# Nanobody swaps against a DUF433 domain-containing protein

Target, a DUF433 domain-containing protein from Actinomycetota: MSSTMMGSGLYDAPEVALLCGLTPDQVVRWSTATTHGDAPVRASFDRLFAFADLIAFTVARQVRENGVSDLHLRRGVAKLRLAWGVDNPLASATVIDRLATSGDSFLAQLVDDDYEDIGRGGQGTFQDVIKVHLRRIEFDAGGRPTKWSPVDGVSIDPDIQAGAPCIEGTRIPTSVVATRATDEPDEEIAFDLDLDLAAVEIAVKFEQLLAEGAGIPV

Starting nanobody, with both chains numbered sequentially: QVQLVESGGGVVQPGRSLRLSCAASGSLSDFIAVGWYRQAPGKQRELVASILIDGGFENYADSVKGRFTISRDNSKNTMYLQMNSLKPEDTAVYYCYALPRTRGGLTIRSDNAYWGQGTQVTVSS

The predicted pose of the binder on its target:
């Protein structure tokens, strides 16, 4: 074995799309080589994604939303692979830190001098978004991600509930709470599960954001 | 047509230091990144250290963090690897590399790098 298996949680393309706010077609496209270059996110397993791959998609999305083209993203990741010596550099703590602290200049170096100024709402906007994202990810000593808190009160840990979103500090999936909330008052759910009412409300709101932000059903 | 020439390798005892140099035939400003890889007998090349030319962002392999330092002298078009507290497992051929700046295009050839010929480092008692 040349490397340690990442955590126990595995995700398929629809699950990555849901959690990262992408379409399934974007997940496939960004995990597949094209005429623009190699995949910006390499799947850790055949047709399945490890937790670190999920984090790489979140970062790839933010870079693309900042106006970096598909061609430039693929070119930049290929350079990062050589410079960092890793397969998925967008999941590396040091790469994410560089994006958070020096995003404009770091991106310009990756895509050569042809890169125009980033940040369609302003340069500091991208760095601020990445700083918040970085703060919400825990890493091991080797800089590999181990836990993600996409919003306050919700965590995704590949060792808990197969990497499903859970109420922070518990093993209770947010989806379980949201399903019960269609038929029961939040106060009853909180009492039954020994949760603060605020935690139930957060779980319901989080699941509503996933359904809306993913934009997948049509 | 960039040539990279390594020097400074040799045989040293564990715990000692060496400094590798890599002289480029062109300006370092012509590159996005420069750095060092190493290859031990029977193993694949692995990253040791790298630096992005603009901004000076450095990256190190976990096995060398705190012991090795990459640096450069732009006036001499030379990069350096200071290797302290050397261990027998650091024994390898060390290659410098340089990743050239490229301009647009729809090809995957953007990862072409120049490589040096290599310099042997042997750490043995």
């Amino acid at each position: 074995m040349s490397s340690t298996m990442m955590g126990s949680g595995l995700y398929d393309a629809p699950e990555v799309a849901l959690l990262c706010g992408l379409t399934p077609d974007q997940v496939v496209r960004w995990s597949t080589a094209t005429t623009h270059g190699d995949a910006p996110v390499r799947a850790s397993f055949d047709r399945l994604f490890a937790f670190a791959d999920l984090i790489a998609f979140t970062v790839a999305r933010q870079v693309r939303e900042n106006g970096v083209s598909d061609l430039h993203l693929r070119r930049g990741v290929a350079k990062l692979r050589l410079a960092w010596g890793v397969d998925n550099p967008l999941a590396s703590a040091t790469v994410i830190d560089r994006l958070a602290t020096s995003g404009d200049s770091f991106l310009a170096q990756l895509v050569d001098d042809d890169y125009e100024d980033i940040g369609r709402g302003g340069q500091g906007t991208f760095q601020d978004v990445i700083k918040v994202h970085l703060r919400r990810i825990e890493f091991d000593a080797g800089g590999r991600p181990t836990k993600w808190s996409p919003v306050d009160g919700v965590s995704i840990d590949p060792d808990i509930q197969a990497g499903a979103p859970c109420i922070e500090g518990t093993r209770i999936p947010t989806s379980v709470v949201a399903t019960r909330a269609t038929d029961e008052p939040d106060e009853e759910i909180a009492f039954d599960l020994d949760l603060d009412l605020a935690a139930v409300e957060i779980a319901v709101k989080f699941e509503q954001l996933l359904a809306e932000g993913a934009g997948i059903p049509v | 047509q960039v040539q990279l020439v390594e020097s400074g390798g040799g045989v040293v005892q564990p715990g000692r230091s060496l400094r590798l140099s890599c002289a480029a035939s062109g300006s370092l400003s012509d590159f996005i990144a420069v750095g060092w890889y190493r290859q031990a007998p029977g193993k694949q090349r692995e990253l040791v250290a790298s630096i992005l030319i603009d901004g000076g962002f450095e990256n190190y392999a976990d096995s060398v963090k705190g012991r090795f330092t990459i640096s450069r002298d732009n006036s001499k078009n030379t990069m350096y690897l200071q290797m302290n507290s050397l261990k027998p497992e650091d024994t390898a051929v060390y290659y410098c590399y340089a990743l050239p700046r490229t301009r647009g295009g729809l090809t995957i050839r953007s990862d072409n790098a120049y490589w040096g010929q290599g310099t042997q480092v042997t750490v043995s008692s």

All structures and outcomes are computed, with a model's scoring standing in for binding measurements.

## Round 1: E58G and L99S

The binder's E58, in CDR2, hydrogen-bonds through its backbone to target R98, and L99, in CDR3, rests against target K79 and L82. With E58G and L99S together, the variant ranks worse than the starting design, which remains the running best.

The model cannot place the variant reliably. Serine probably gives up hydrophobic contact and glycine may loosen CDR2, but the two effects cannot be separated.

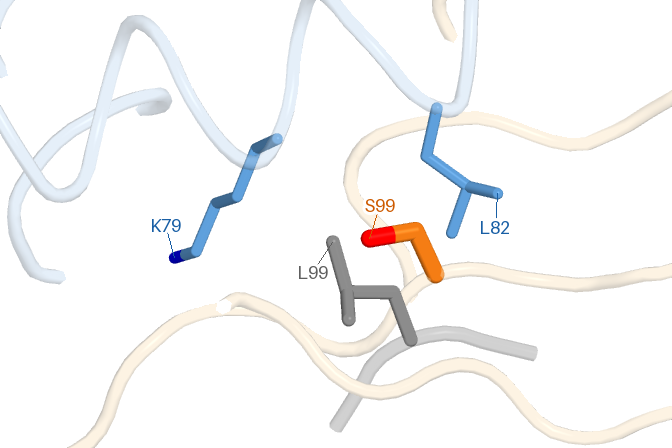
L99S beside target K79 and L82, with the old side chain gray, the new one orange and target residues blue. Each close-up shows one of several predicted models, with close polar atoms joined by dashes; a bond that most other predictions lack is treated as absent in the text.

## Round 2: D54G and R101E

D54G alters a CDR2 residue that contacts target Q109 and forms a backbone hydrogen bond to it, while R101E reverses a CDR3 charge that grazes target D112. The pair is inferior by the score and is dropped.

No dependable binding geometry emerges. Repulsion between glutamate and D112 is plausible, as is extra flexibility from glycine.

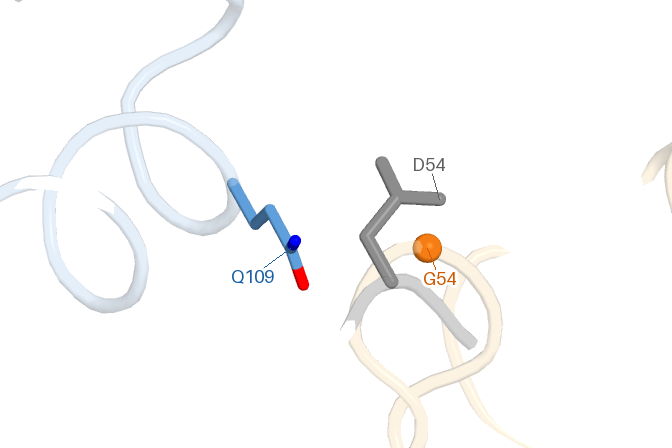
D54G near target Q109.

## Round 3: L52K

L52K puts a lysine in CDR2, where leucine lies against target F106 and Q109. This variant is expected to be a weaker binder, so leucine stays.

Its placement on the target is uncertain. A partly enclosed, hydrophobic site probably cannot compensate a charged amine for the water it loses.

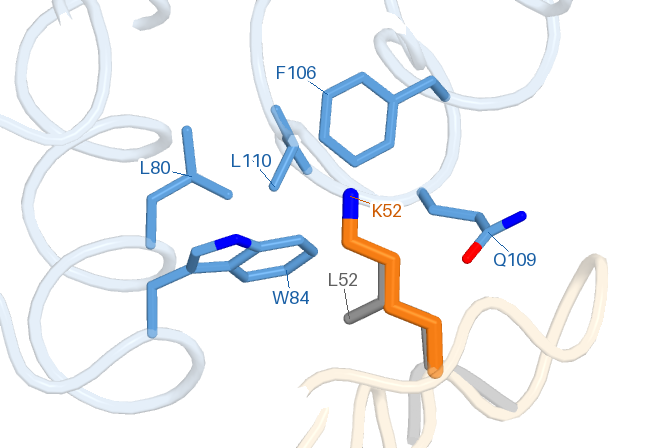
L52K laid onto the earlier design's pose, with target L80, W84, F106, Q109 and L110.

## Round 4: L106G

The binder's L106, in CDR3, has no consistent contact with the target. Replacing it with glycine gives a design that ranks better and becomes the running best.

The G106 backbone hydrogen-bonds to target R75, and binder I108 now leans on that arginine too. Binder L52 loses its contact with target Q109, and D54 its hydrogen bond there. Glycine's conformational freedom may let the loop settle around R75.

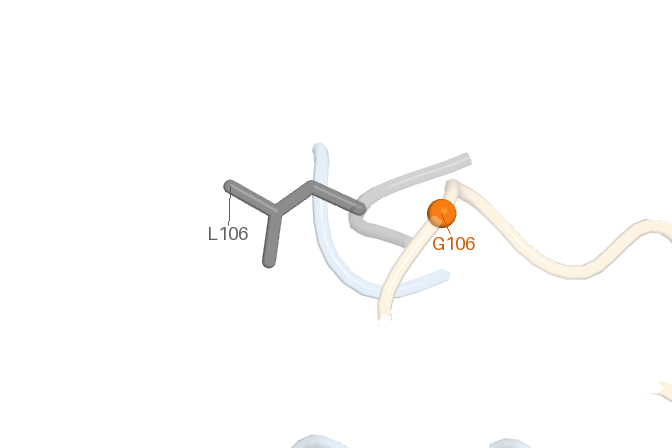
L106G, with the old binder laid onto the new pose and no target residue close enough to draw.

## Round 5: R101L

In the running best, binder R101 forms a salt bridge with target D112. The swap R101L proves inferior by the score and is not kept.

Leucine only brushes target Q109. Binder D62 gains a salt bridge to target R144, but the G106 hydrogen bond to target R75 disappears, as do the N59 hydrogen bond to target W84 and S50's packing against target A83. Losing the charge pair at position 101 may unsettle the wider interface.

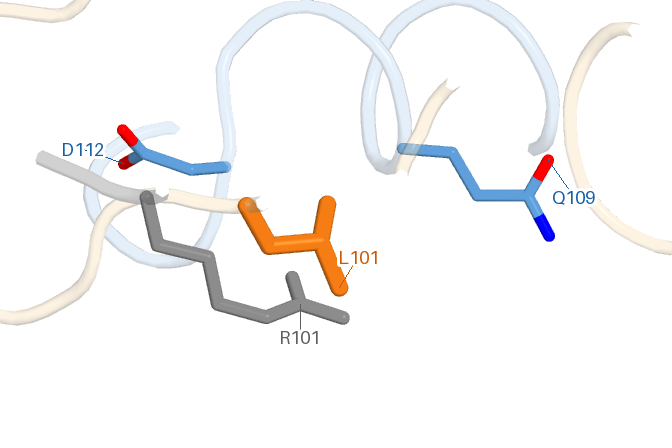
R101L with target Q109 and D112.

## Round 6: I32D

I32D introduces an acid into CDR1, where isoleucine touches target K79 and D112. The variant is expected to be a much stronger binder and takes over as the running best.

Aspartate keeps the K79 contact and adds a salt bridge to it, which apparently outweighs the like charge of nearby D112. CDR3 also engages a target loop: binder T107 meets H36, R109 meets G37, and the S110 backbone hydrogen-bonds to D38. Framework residues Y37 and W115 lose their packing against target L82. The gain probably reflects both the charge pair and the added loop contacts.

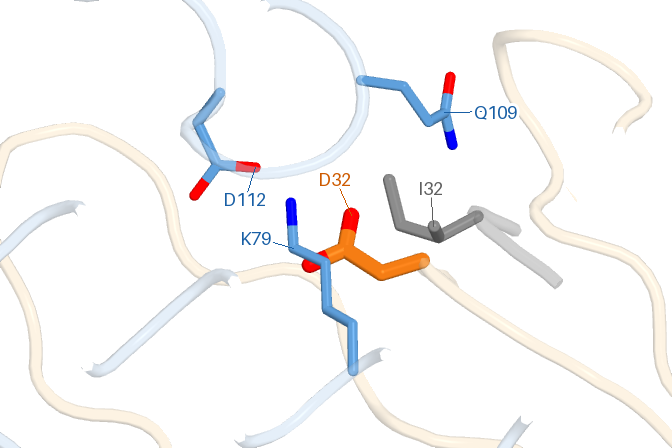
I32D with target K79, Q109 and D112.

## Round 7: D32I and A113Q

D32I removes the binder's salt bridge to target K79, and A113Q enlarges a CDR3 residue in marginal contact with target L82. The combination ranks far worse, leaving the running best unchanged.

The model finds no convincing arrangement for the complex. Round 6 suggests that losing the aspartate accounts for much of the decline, although glutamine may contribute.

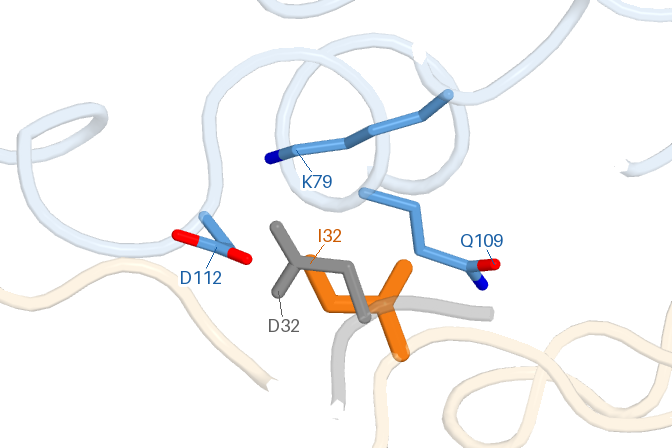
D32I with target K79, Q109 and D112.

## Round 8: I53T and D54E

Both swaps fall in CDR2, where I53 makes no lasting target contact and the D54 backbone, in the current model, hydrogen-bonds to target Q109. The variant ranks about level with the running best, and neither swap is adopted.

T53 also stays clear of the target. E54 lacks the hydrogen bond and sits near the like charge of target D112, suggesting that this bond matters little.

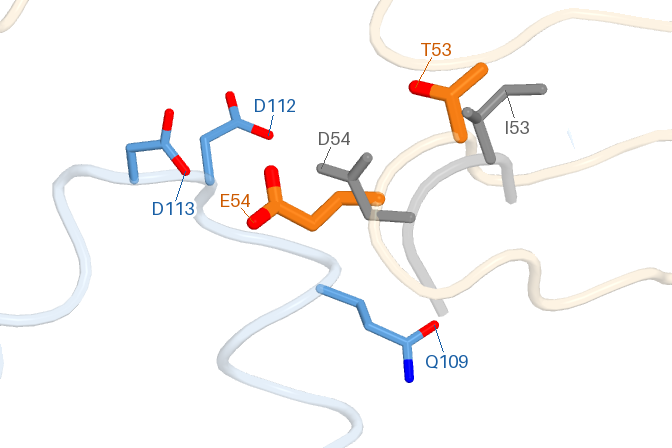
D54E and I53T with target Q109, D112 and D113.

## Round 9: L99F and T102V

In CDR3, L99 contacts target K79 and L82, while T102 only skims target D112. The design carrying L99F and T102V is superior by the score, and both swaps are carried forward.

F99 keeps leucine's partners and reaches target A78 as well. V102 lies against target R75 and hydrogen-bonds to it through the backbone. Elsewhere, binder Y37 regains target L82, L52 meets target K79, and R109 meets target D38. Fuller coverage of the target helix is a likely explanation, but neither swap is tested alone.

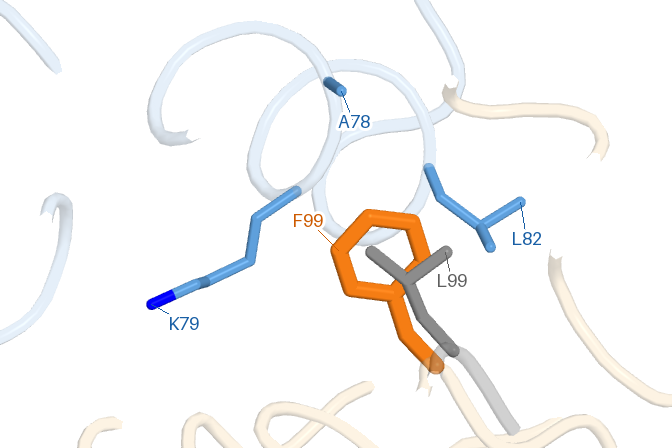
L99F with target A78, K79 and L82.

## Round 10: S50F

The binder's S50, in CDR2, sits against target A83 and hydrogen-bonds to its backbone. With phenylalanine here, the design is expected to be a much weaker binder, and serine is retained.

The variant has no reliable pose. The ring cannot replace the hydroxyl's hydrogen bond and is probably too large for this close approach to the helix end.

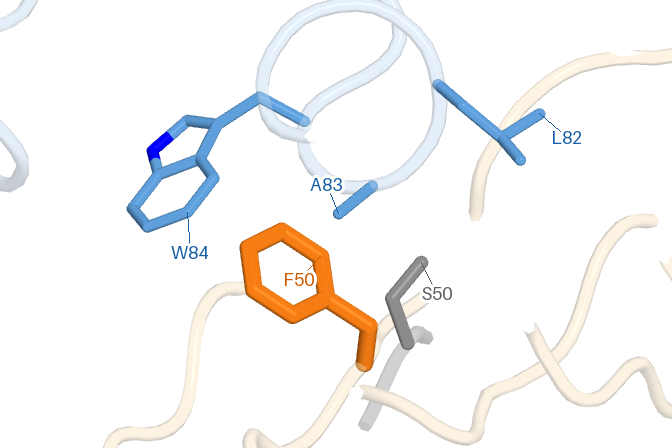
S50F with target L82, A83 and W84.

## Round 11: T107R

T107R lengthens and charges a CDR3 residue that nestles against target H36 and L71. The result ranks worse, so the running best stands.

Arginine finds no stable partner, and the binder shifts. Its S50 and L52 gain contacts with target W84, and F99 with target A83, while framework Y37 loses packing against target L82, and L47 against A83 and W84. The site appears to suit a compact side chain.

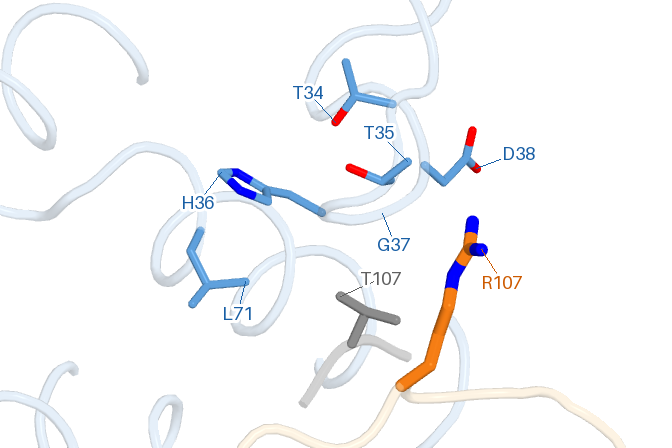
T107R with target T34 through D38 and L71.

## Round 12: R109T and S110A

In CDR3, R109 lies against target D38. Its neighbor S110 touches target A78 and hydrogen-bonds to target R42 and, through its backbone, to D38. Together, R109T and S110A are inferior by the score and are set aside.

The binder moves, leaving both new residues with only faint contact to target L82. Binder A33 and S50 gain contacts with target A83 and W84, respectively, but Y37 loses its hold on L82. The swaps may release CDR3 from the target loop.

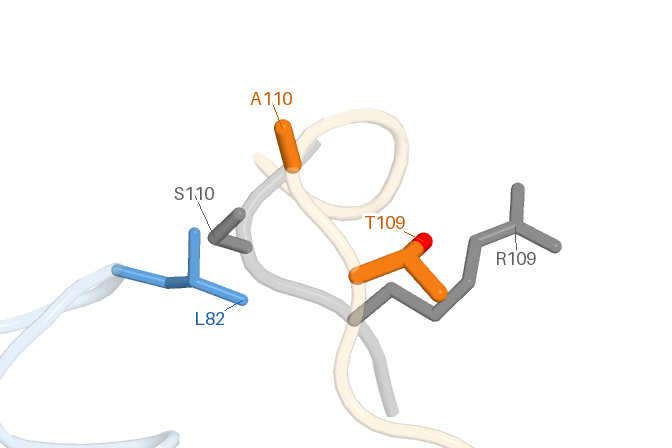
S110A and R109T near target L82, with the old binder laid onto the new pose.

## Round 13: R103Y and S110A

R103Y replaces a CDR3 arginine at the fringe of target R75 and D113, and S110A again removes the hydroxyl that bonds to target R42. This variant ranks worse and is not retained.

Y103 has no persistent target contact, and A110 merely grazes target L82. The loss of serine's contacts in two lower-ranking variants suggests that it is an anchor, though S110A is never isolated.

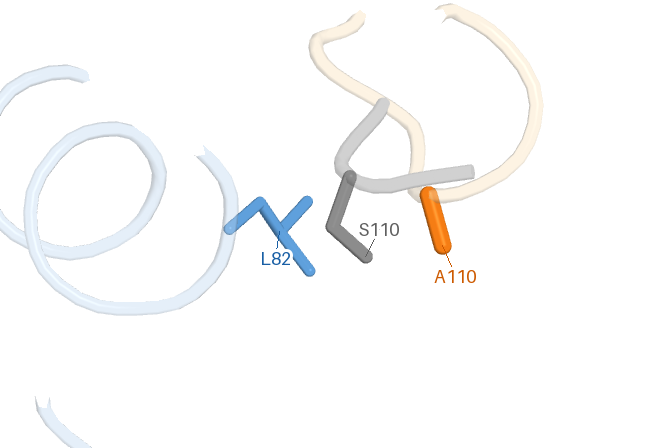
S110A near target L82, with the old binder laid onto the new pose.

## Round 14: G55A

G55A adds a methyl group in CDR2, where glycine lightly touches target Q109. The score is essentially unchanged, and the running best keeps glycine.

Alanine makes fuller contact with Q109, while binder V102 loses its backbone hydrogen bond to target R75. These small changes may offset each other.

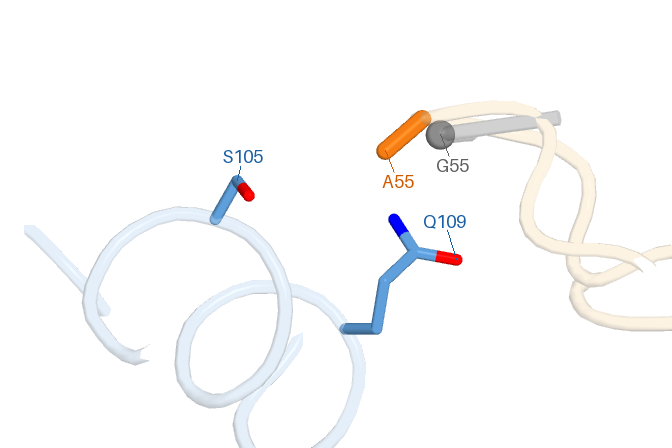
G55A with target S105 and Q109.

## The final design

The overall best, from round 9, carries I32D, L99F, T102V and L106G. It ranks far better than the start, and its interface is predicted with confidence.

Final sequence: QVQLVESGGGVVQPGRSLRLSCAASGSLSDFDAVGWYRQAPGKQRELVASILIDGGFENYADSVKGRFTISRDNSKNTMYLQMNSLKPEDTAVYYCYAFPRVRGGGTIRSDNAYWGQGTQVTVSS

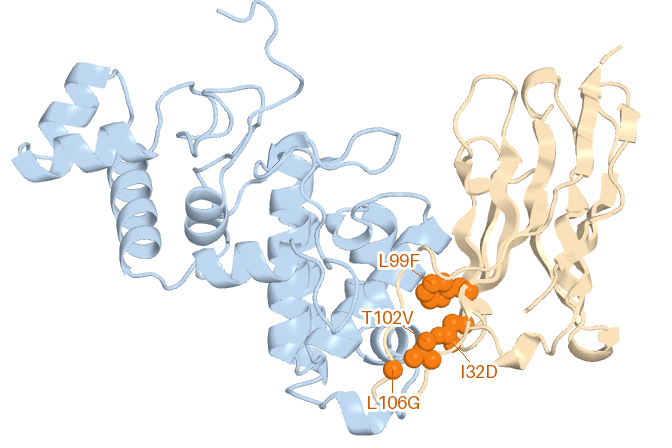
The final complex, with the target pale blue, the binder pale orange and side chains that differ from the start as orange spheres.

## What the target wants from a binder

The predictions favor a binder that covers the target helix from R75 to W84. Target K79 suits an acidic partner at binder position 32. Hydrophobic side chains cover the rest: F99 spans target A78, K79 and L82, L52 adjoins K79, Y37, Y97 and W115 surround L82, and L47 meets A83 and W84. A small hydrogen-bonding residue is preferred at binder position 50, beside the target's A83 backbone.

In CDR3, the models favor backbone hydrogen bonds to target R75 from V102, G104 and G106, with glycine preferred over leucine at 106. Compact T107 fits against target H36 and L71, and polar S110 links to target D38 and R42.

The predictions argue against a bulky ring at binder position 50, lysine at 52 and arginine at 107. They also disfavor leucine at 101 and, less certainly, removing the hydroxyl at 110. The modest swaps tried at binder positions 53 to 55 in rounds 8 and 14 appear tolerated but bring no predicted gain.